# Side-chain swaps in a minibinder against a Tobe domain protein

A binder for this site on a Tobe domain protein from Bacteroidota has to cover exposed isoleucine, leucine and methionine side chains while accommodating the lysines, glutamates and backbone polar groups among them. Burying the nonpolar surface is favorable, but polar groups buried along with it need new partners to replace water. All structures and binding outcomes here are computed, with no affinity measurement behind them.

Target sequence: MNILTGKITAIEVSGSLSLVTAVAEDVVLKSIVIETPETASYLQEGRPVKLLFKETEVIIGVGNLSNISLQNRIAGTVSSIEKGSLISRLVINTRLGEIVSVITTRAVEQLNIDINAEVKAMIKTNEMMLSE

Starting minibinder, 84 residues: DKAEELKMAFRLFLNQAATPFETPEQVRALGRAYKRLVRIYKKLKKERGGKLEPEVVRLFNEATESFYKNAAGHPGEARRVLAQ

The predicted pose of the binder on its target:
């Protein structure tokens, strides 16, 4: 589990769902939660929040990424690669700390990802969870 | 429509809760979401005279099963978040 710390800057409510915007070290992050400011007191602008996402849900992007729906994009550099036969574990150094991504070894090879590769760690808004 | 919104919220929850929970933070996040879904489900059921479409009932049962199964490694944290 990856865990980041940010500060809530905006909340857009629709029914039982909220689209929460948080900022961590100048990086804008978005999460959809099944809570509202009326049901969860921590959902207020200016409040610190933890942002949680699975290592298996981190998509690695290289190059031009302008025409995809992913809203959470964190620039970083690959610091380690644990290559298995089918599955690889990457550690990405970012200004938000270390982020772990688990992707197929074939994807690592097809993208030519090596140590020190400049990448974006990307997470769907639906895969981002919040906690106090 | 409230029923369609509830089904979408259940699908989001089920995607996030599909595997055993790894951390207390995850248990809290998903426990709060589960409690909220249960409250919405019960309210809608009451408003509709005790009758909900089969897909809504199925999603509720799946969400309940998934939460308790996958929170099982953190029983103390699961109990605390549900008690709030």
């Amino acid at each position: 589990m990856n865990i980041l710390t940010g500060k809530i800057t905006a909340i857009e409510v629709s029914g039982s769902l909220s689209l929460v915007t948080a900022v961590a070290e100048d990086v804008v992050l978005k999460s959809i939660v099944i809570e509202t400011p009326e049901t969860a007191s921590y959902l207020q602008e200016g409040r610190p929040v933890k942002l949680l996402f699975k290592e298996t849900e981190v998509i690695i992007g290289v190059g031009n990424l302008s025409n995809i729906s992913l809203q959470n994009r964190i620039a970083g550099t690959v610091s380690s690669i644990e290559k298995g036969s089918l599955i690889s574990r990457l550690v990405i150094n970012t200004r938000l700390g270390e982020i772990v991504s688990v992707i197929t070894t074939r994807a690592v090879e097809q993208l030519n990802i090596d140590i020190n590769a400049e990448v974006k760690a990307m997470i769907k808004t639906n895969e981002m969870m919040l906690s106090e | 429509d409230k029923a369609e919104e509830l089904k979408m919220a259940f699908r989001l929850f089920l995607n996030q809760a599909a595997t055993p929970f790894e951390t207390p933070e995850q248990v809290r996040a998903l426990g709060r979401a589960y409690k909220r879904l249960v409250r919405i489900y019960k309210k809608l059921k009451k408003e509709r005279g005790g009758k909900l479409e089969p897909e809504v009932v199925r999603l509720f049962n799946e969400a309940t099963e998934s939460f308790y199964k996958n929170a099982a490694g953190h029983p103390g944290e699961a109990r605390r978040v549900l008690a709030q």

The binder meets the target with its first two helices and the loop between them. Each design makes one swap in the binder and is compared with the reference, meaning the best design up to that point. The starting sequence is the first reference.

## A33→L

Once A33→L is in the sequence, predicted affinity is much lower. Binder A33, in helix 2, rests against target I34, whereas the leucine variant yields no reliable model of the complex. Leucine is chemically suited to an isoleucine partner, so the likely problem is size: a helix lying this close to the target may have room for only a methyl group. The swap is dropped.

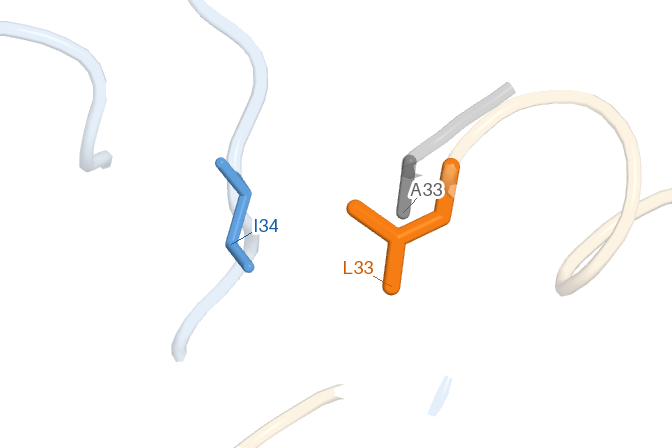
Close-up of A33→L near target I34, with the old side chain in gray, the new one in orange and target residues in blue. Dashes in these pictures mark polar contacts in a single prediction; the discussion ignores those that don't recur across predictions.

## L30→R

Taken alone, the L30→R variant is expected to bind far less tightly than the reference. Binder L30, in helix 2, makes a hydrophobic contact with target M129. With arginine there, the binder finds no dependable placement. A plausible cause is the cost of pulling a charged group out of water and setting it against methionine, which cannot compensate the charge. L30 stays.

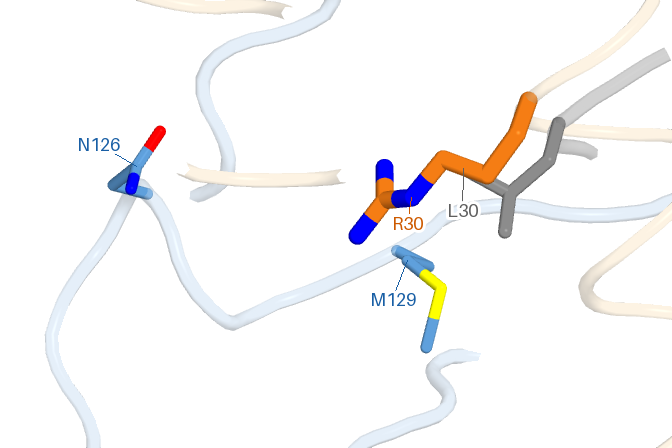
The L30→R swap, shown with target N126 and M129.

## R36→K

With R36→K, modelled binding is essentially unaffected. Binder R36, in helix 2, lies against target I34 and T39. Lysine keeps the I34 contact and forms hydrogen bonds to target T36 and T39. These bring no evident gain, perhaps because water serves such polar groups about equally well. The reference keeps its arginine.

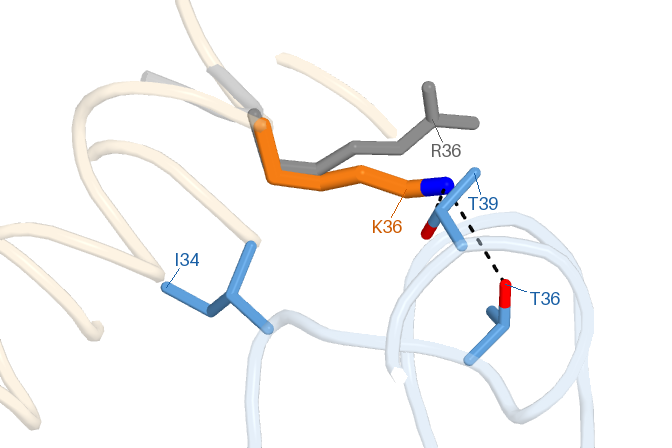
The R36→K swap, shown with target I34, T36 and T39.

## L30→M

For L30→M, predicted binding holds steady. Methionine touches target M129 just as leucine does, and it is similarly nonpolar and close in volume. Together with the arginine result, this suggests that binder position 30 needs hydrophobic character but allows some freedom of shape. The swap offers no advantage and is not retained.

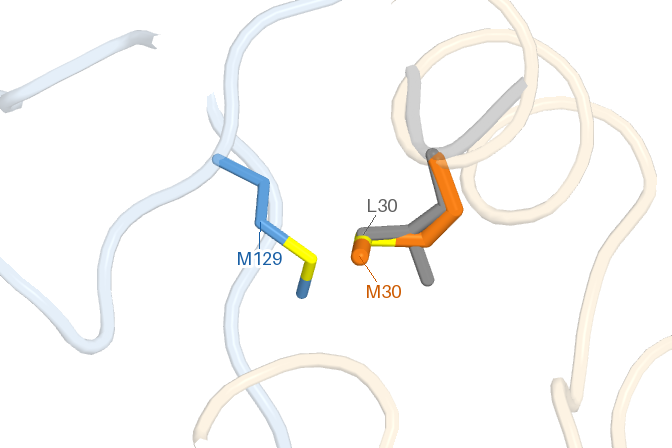
Close-up of L30→M beside target M129.

## E25→A

Carrying E25→A, the binder is predicted to bind less readily. Binder E25, in helix 2, forms a salt bridge with target K50 and also leans on target L52. Alanine loses the salt bridge and only grazes L52. Glutamate appears useful for both its charge and its reach, although this swap cannot separate the two. E25 is kept.

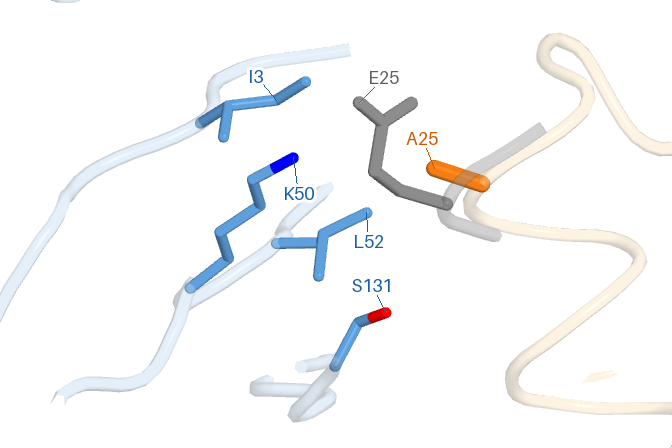
The E25→A swap among target I3, K50, L52 and S131.

## Q16→Y

The Q16→Y design underperforms the reference by a wide margin in predicted binding. Binder Q16, in helix 1, hydrogen-bonds to the backbone of target N126 and contacts target M129, while its own backbone bonds to target K54.

Tyrosine hydrogen-bonds to the backbone of target I32, N126 and M128 and lies along the stretch from N126 to M129. However, the K54 bond disappears, and binder E25 loses its contact with target L52. The ring may be accommodated only by shifting the binder, so that broader local contact comes at the expense of the overall fit. Q16 remains.

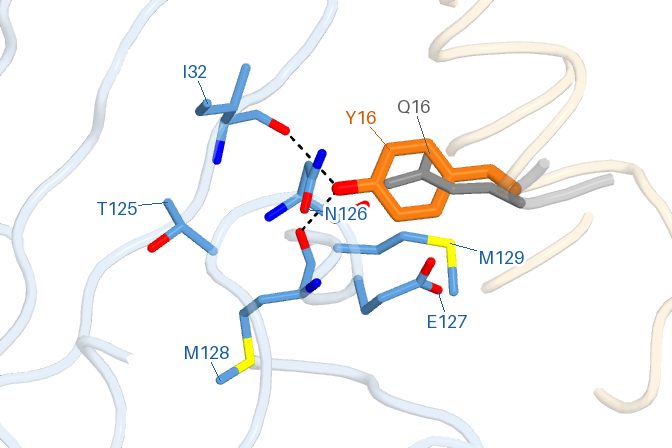
The Q16→Y swap, shown with target I32, T125, N126, E127, M128 and M129.

## L37→N

With L37→N in place, computed affinity falls sharply. Binder L37, in helix 2, helps cover target I34, and the asparagine variant gives no trustworthy bound structure. An isoleucine side chain offers an amide no hydrogen-bonding partner, and asparagine also tends to destabilize helices. Either effect could contribute, and the swap is discarded.

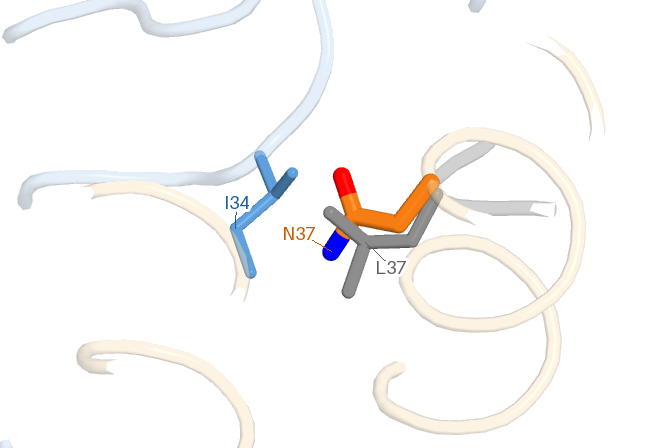
Close-up of L37→N beside target I34.

## L37→A

On its own, L37→A is predicted to bind less tightly than the reference, though the loss is smaller than with asparagine. Alanine is too short to keep leucine's contact with target I34 and makes no consistent contact elsewhere. The two variants suggest that removing nonpolar coverage here is costly, and that substituting a polar group costs more. The reference keeps L37.

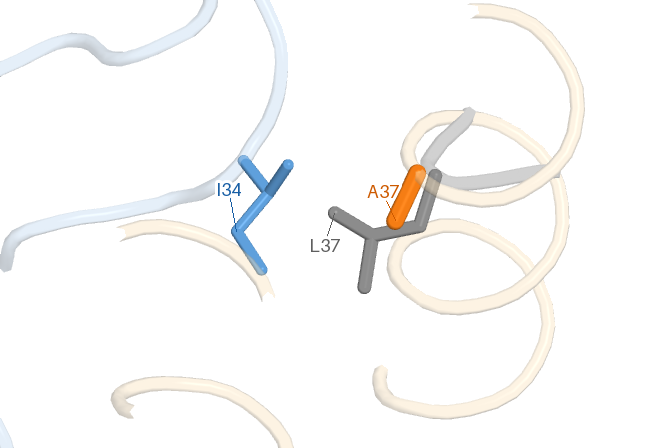
Close-up of L37→A beside target I34.

## R36→V

Making R36→V is expected to improve binding. Arginine touches target I34 and T39, whereas valine in this model touches only I34, so added contact does not explain the gain. A compact hydrocarbon may simply be a better neighbor for isoleucine than a long, flexible, charged side chain. That reading also fits lysine, which keeps those properties and changes little. This design becomes the reference.

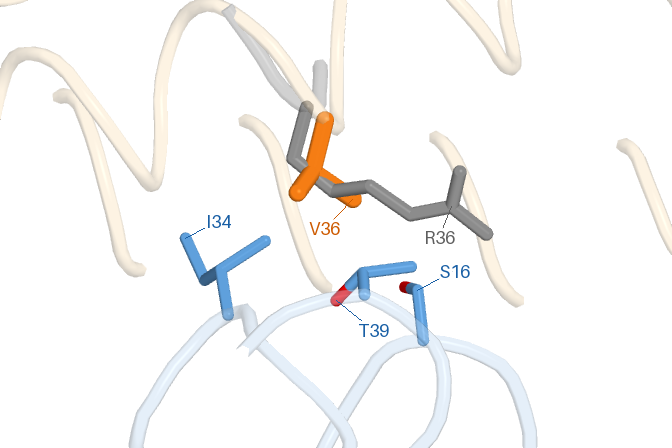
The R36→V swap, shown with target S16, I34 and T39.

## A33→V

For A33→V, predicted binding deteriorates severely. Valine keeps alanine's contact with target I34 and also reaches target E35. Elsewhere, close contact is lost between binder L12 and target I32, binder E22 and target M1, and binder R32 and target E35. Such scattered losses suggest that even a modest increase in bulk pushes the binder out of position, consistent with the leucine result. A33 stays.

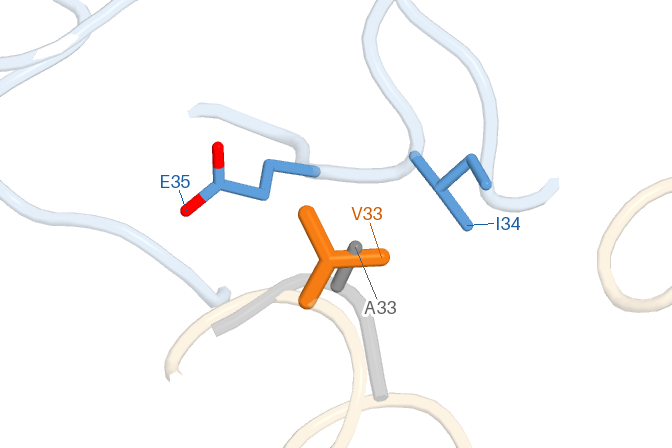
The A33→V swap next to target I34 and E35.

## L12→Y

Bearing L12→Y, the binder is modelled as binding much less readily. Binder L12, in helix 1, sits against target I32, I34 and N126, and tyrosine touches the same residues. The contacts therefore do not account for the loss. A flat ring with a polar hydroxyl may suit this largely aliphatic spot less well than leucine does. The swap is not adopted.

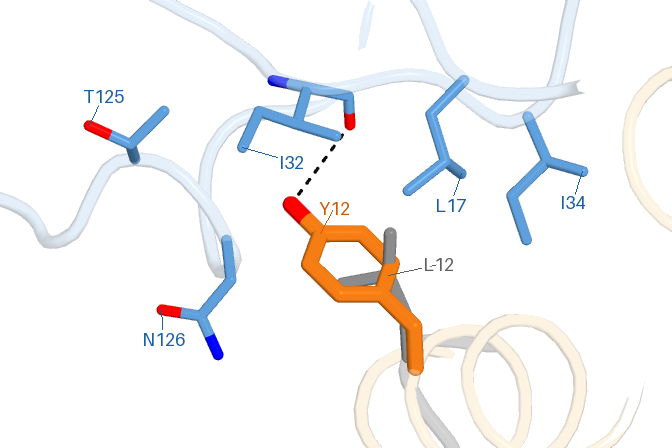
The L12→Y swap among target L17, I32, I34, T125 and N126.

## T23→V

The T23→V design outperforms the reference in predicted binding. Binder position 23, in the loop between the helices, touches target M1 both before and after the swap. Valine has nearly the shape of threonine, with a methyl replacing the hydroxyl, so the gain plausibly comes from a more nonpolar surface next to methionine. It occurs even though binder L12 loses contact with target I32. The new reference carries both V23 and V36.

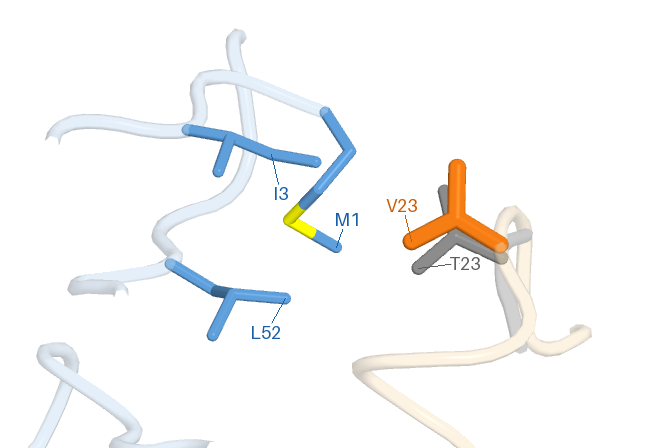
The T23→V swap, shown with target M1, I3 and L52.

## Q26→F

Once Q26→F is introduced, predicted affinity is far lower. Binder Q26, in helix 2, contacts target M1 and M129. Phenylalanine keeps both and adds target K54.

The neighboring loop's contacts change too. Binder T19 gains a backbone hydrogen bond and close contact with target K54, and binder F21 meets target M1, but binder E22 loses both its contact with M1 and its hydrogen bond to the M1 backbone. The ring may force the loop into a less favorable arrangement, despite having nonpolar partners of its own. Q26 is retained.

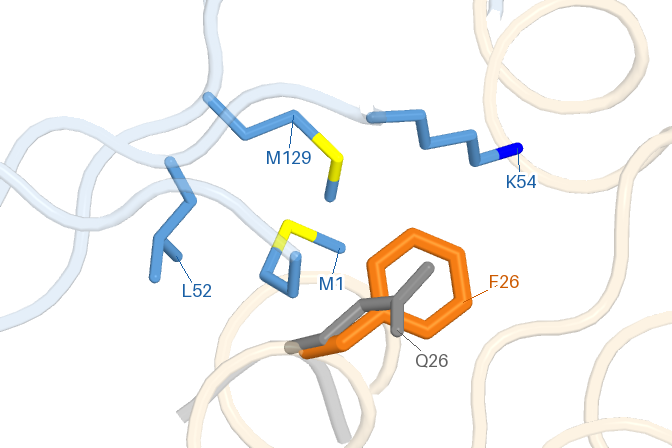
The Q26→F swap among target M1, L52, K54 and M129.

## F21→P

By itself, F21→P is expected to bind less tightly than the reference. Neither phenylalanine nor proline at this binder loop position has a persistent contact with the target. The backbone hydrogen bond from binder Q16 to target K54 is nevertheless lost. Proline restricts backbone geometry and may reshape the loop, or the binder may need the phenyl ring for its own packing. F21 stays.

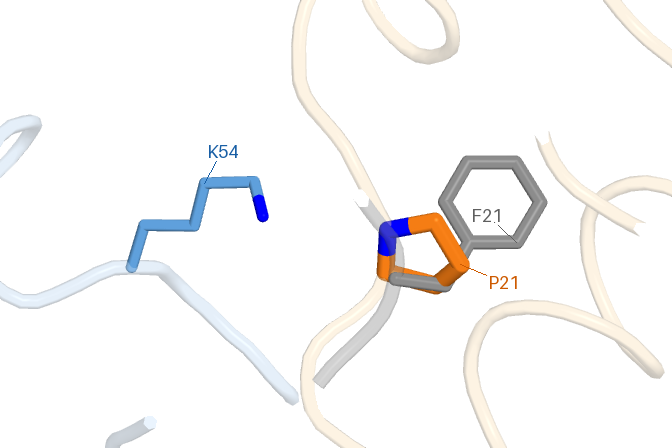
Close-up of F21→P with target K54.

## A9→M

With A9→M, binding is predicted to improve. Binder A9, in helix 1, only brushes target S16, L17 and I34, whereas methionine settles against L17 and I34. Its flexible, nonpolar side chain appears to fill space that alanine leaves open and to extend the hydrophobic patch. M9 joins V23 and V36 in the reference.

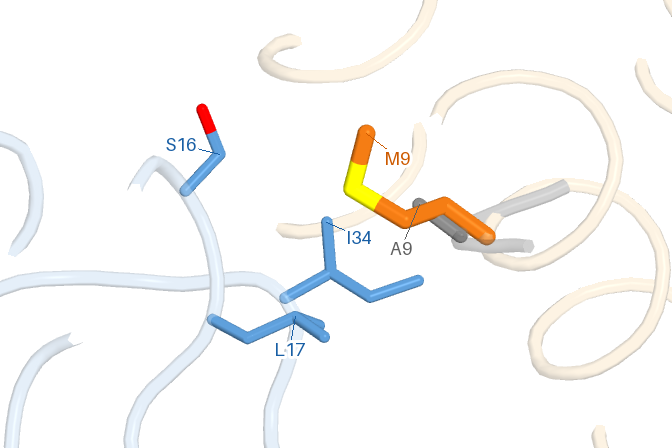
The A9→M swap, shown with target S16, L17 and I34.

## A29→R

For A29→R, computed binding deteriorates greatly. Binder A29, in helix 2, makes only glancing contact with target M129 and L130, and arginine leaves the complex without a credible arrangement. The position may be too confined for a long side chain, and a charge beside these nonpolar residues could add to the penalty. The swap is dropped.

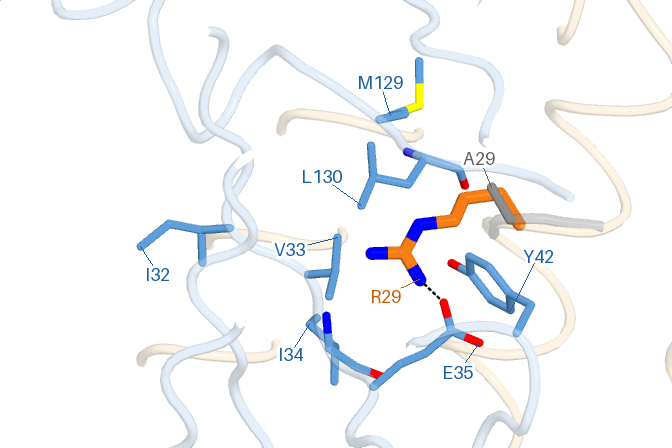
The A29→R swap among target I32, V33, I34, E35, Y42, M129 and L130.

## A29→I

With A29→I, the binder is predicted to bind far less readily. Isoleucine turns alanine's light touch into close contact with target L52, M129, L130 and S131. Meanwhile, binder E25 no longer lies against target K50 and S131, and binder L30 leaves target M129. Since both a charged and a nonpolar replacement fare badly, bulk is the likely common cause, wedging helix 2 away from its other partners. A29 is kept.

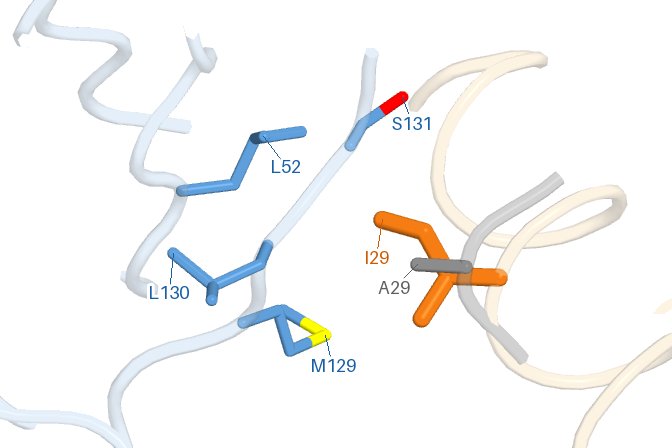
The A29→I swap, shown with target L52, M129, L130 and S131.

## N15→Y

The N15→Y design underperforms the reference in modelled binding. Binder N15, in helix 1, hydrogen-bonds to target E127. Tyrosine gives up that bond and only skims target K54. The small amide seems well placed to reach the glutamate, and the ring supplies little in exchange. N15 remains.

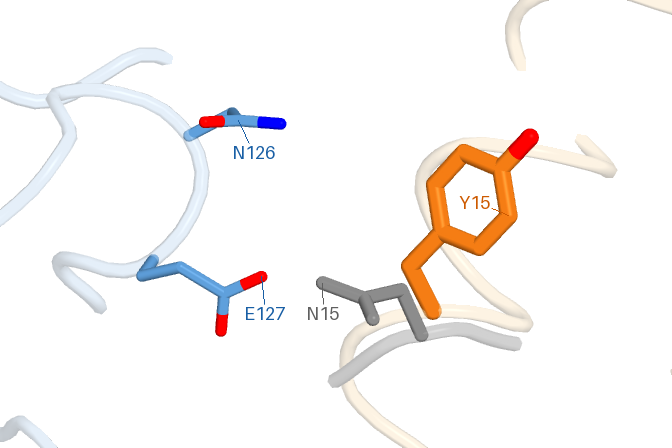
The N15→Y swap near target N126 and E127.

## The final design

The best design overall combines A9→M/T23→V/R36→V. It is predicted to bind far better than the starting sequence, and its interface is modelled with confidence.

Final sequence: DKAEELKMMFRLFLNQAATPFEVPEQVRALGRAYKVLVRIYKKLKKERGGKLEPEVVRLFNEATESFYKNAAGHPGEARRVLAQ

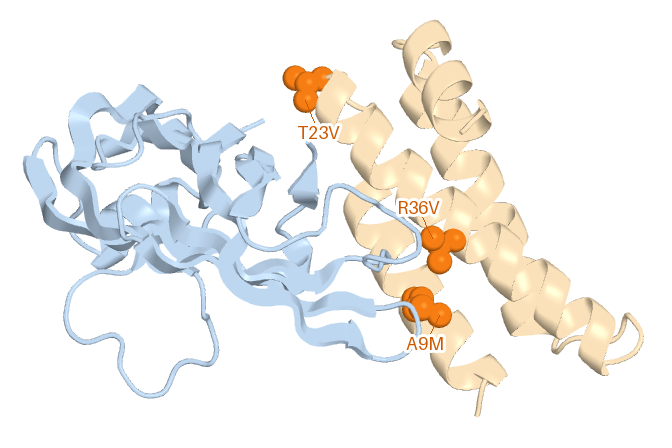
The whole final complex, with the target in pale blue, the binder in pale orange and the side chains that differ from the start as orange spheres.

## What the predictions favor against this target

The predictions favor aliphatic coverage around target I34, supplied by binder M9, A33, V36 and L37, with M9 also reaching target L17. Leucine is preferred to tyrosine at nearby binder position 12. Target M129 is well served by leucine or methionine at binder position 30. Valine is favored over threonine at binder position 23, although it has no steady target contact in the final model.

Polar residues complete the interface. The favored pairings are binder N15 with target E127, binder Q16 with target K54 and the N126 backbone, and binder E25 with target K50, along with binder Q26 against target M1 and M129. Binder E22 also bonds to the target M1 backbone, and binder R32 forms a salt bridge with target E35, but neither is tested by a swap. Nor is binder R28, which sits near the like charge of target K50.

The predictions argue against enlarging the alanines at binder positions 29 and 33, where helix 2 seems to need a close approach. They also disfavor arginine at 30, a short or polar residue at 37, proline at 21, and the aromatic swaps tried at 12, 15, 16 and 26. Added bulk appears to help where it fills open space, as at position 9, and to hurt where it displaces neighboring contacts.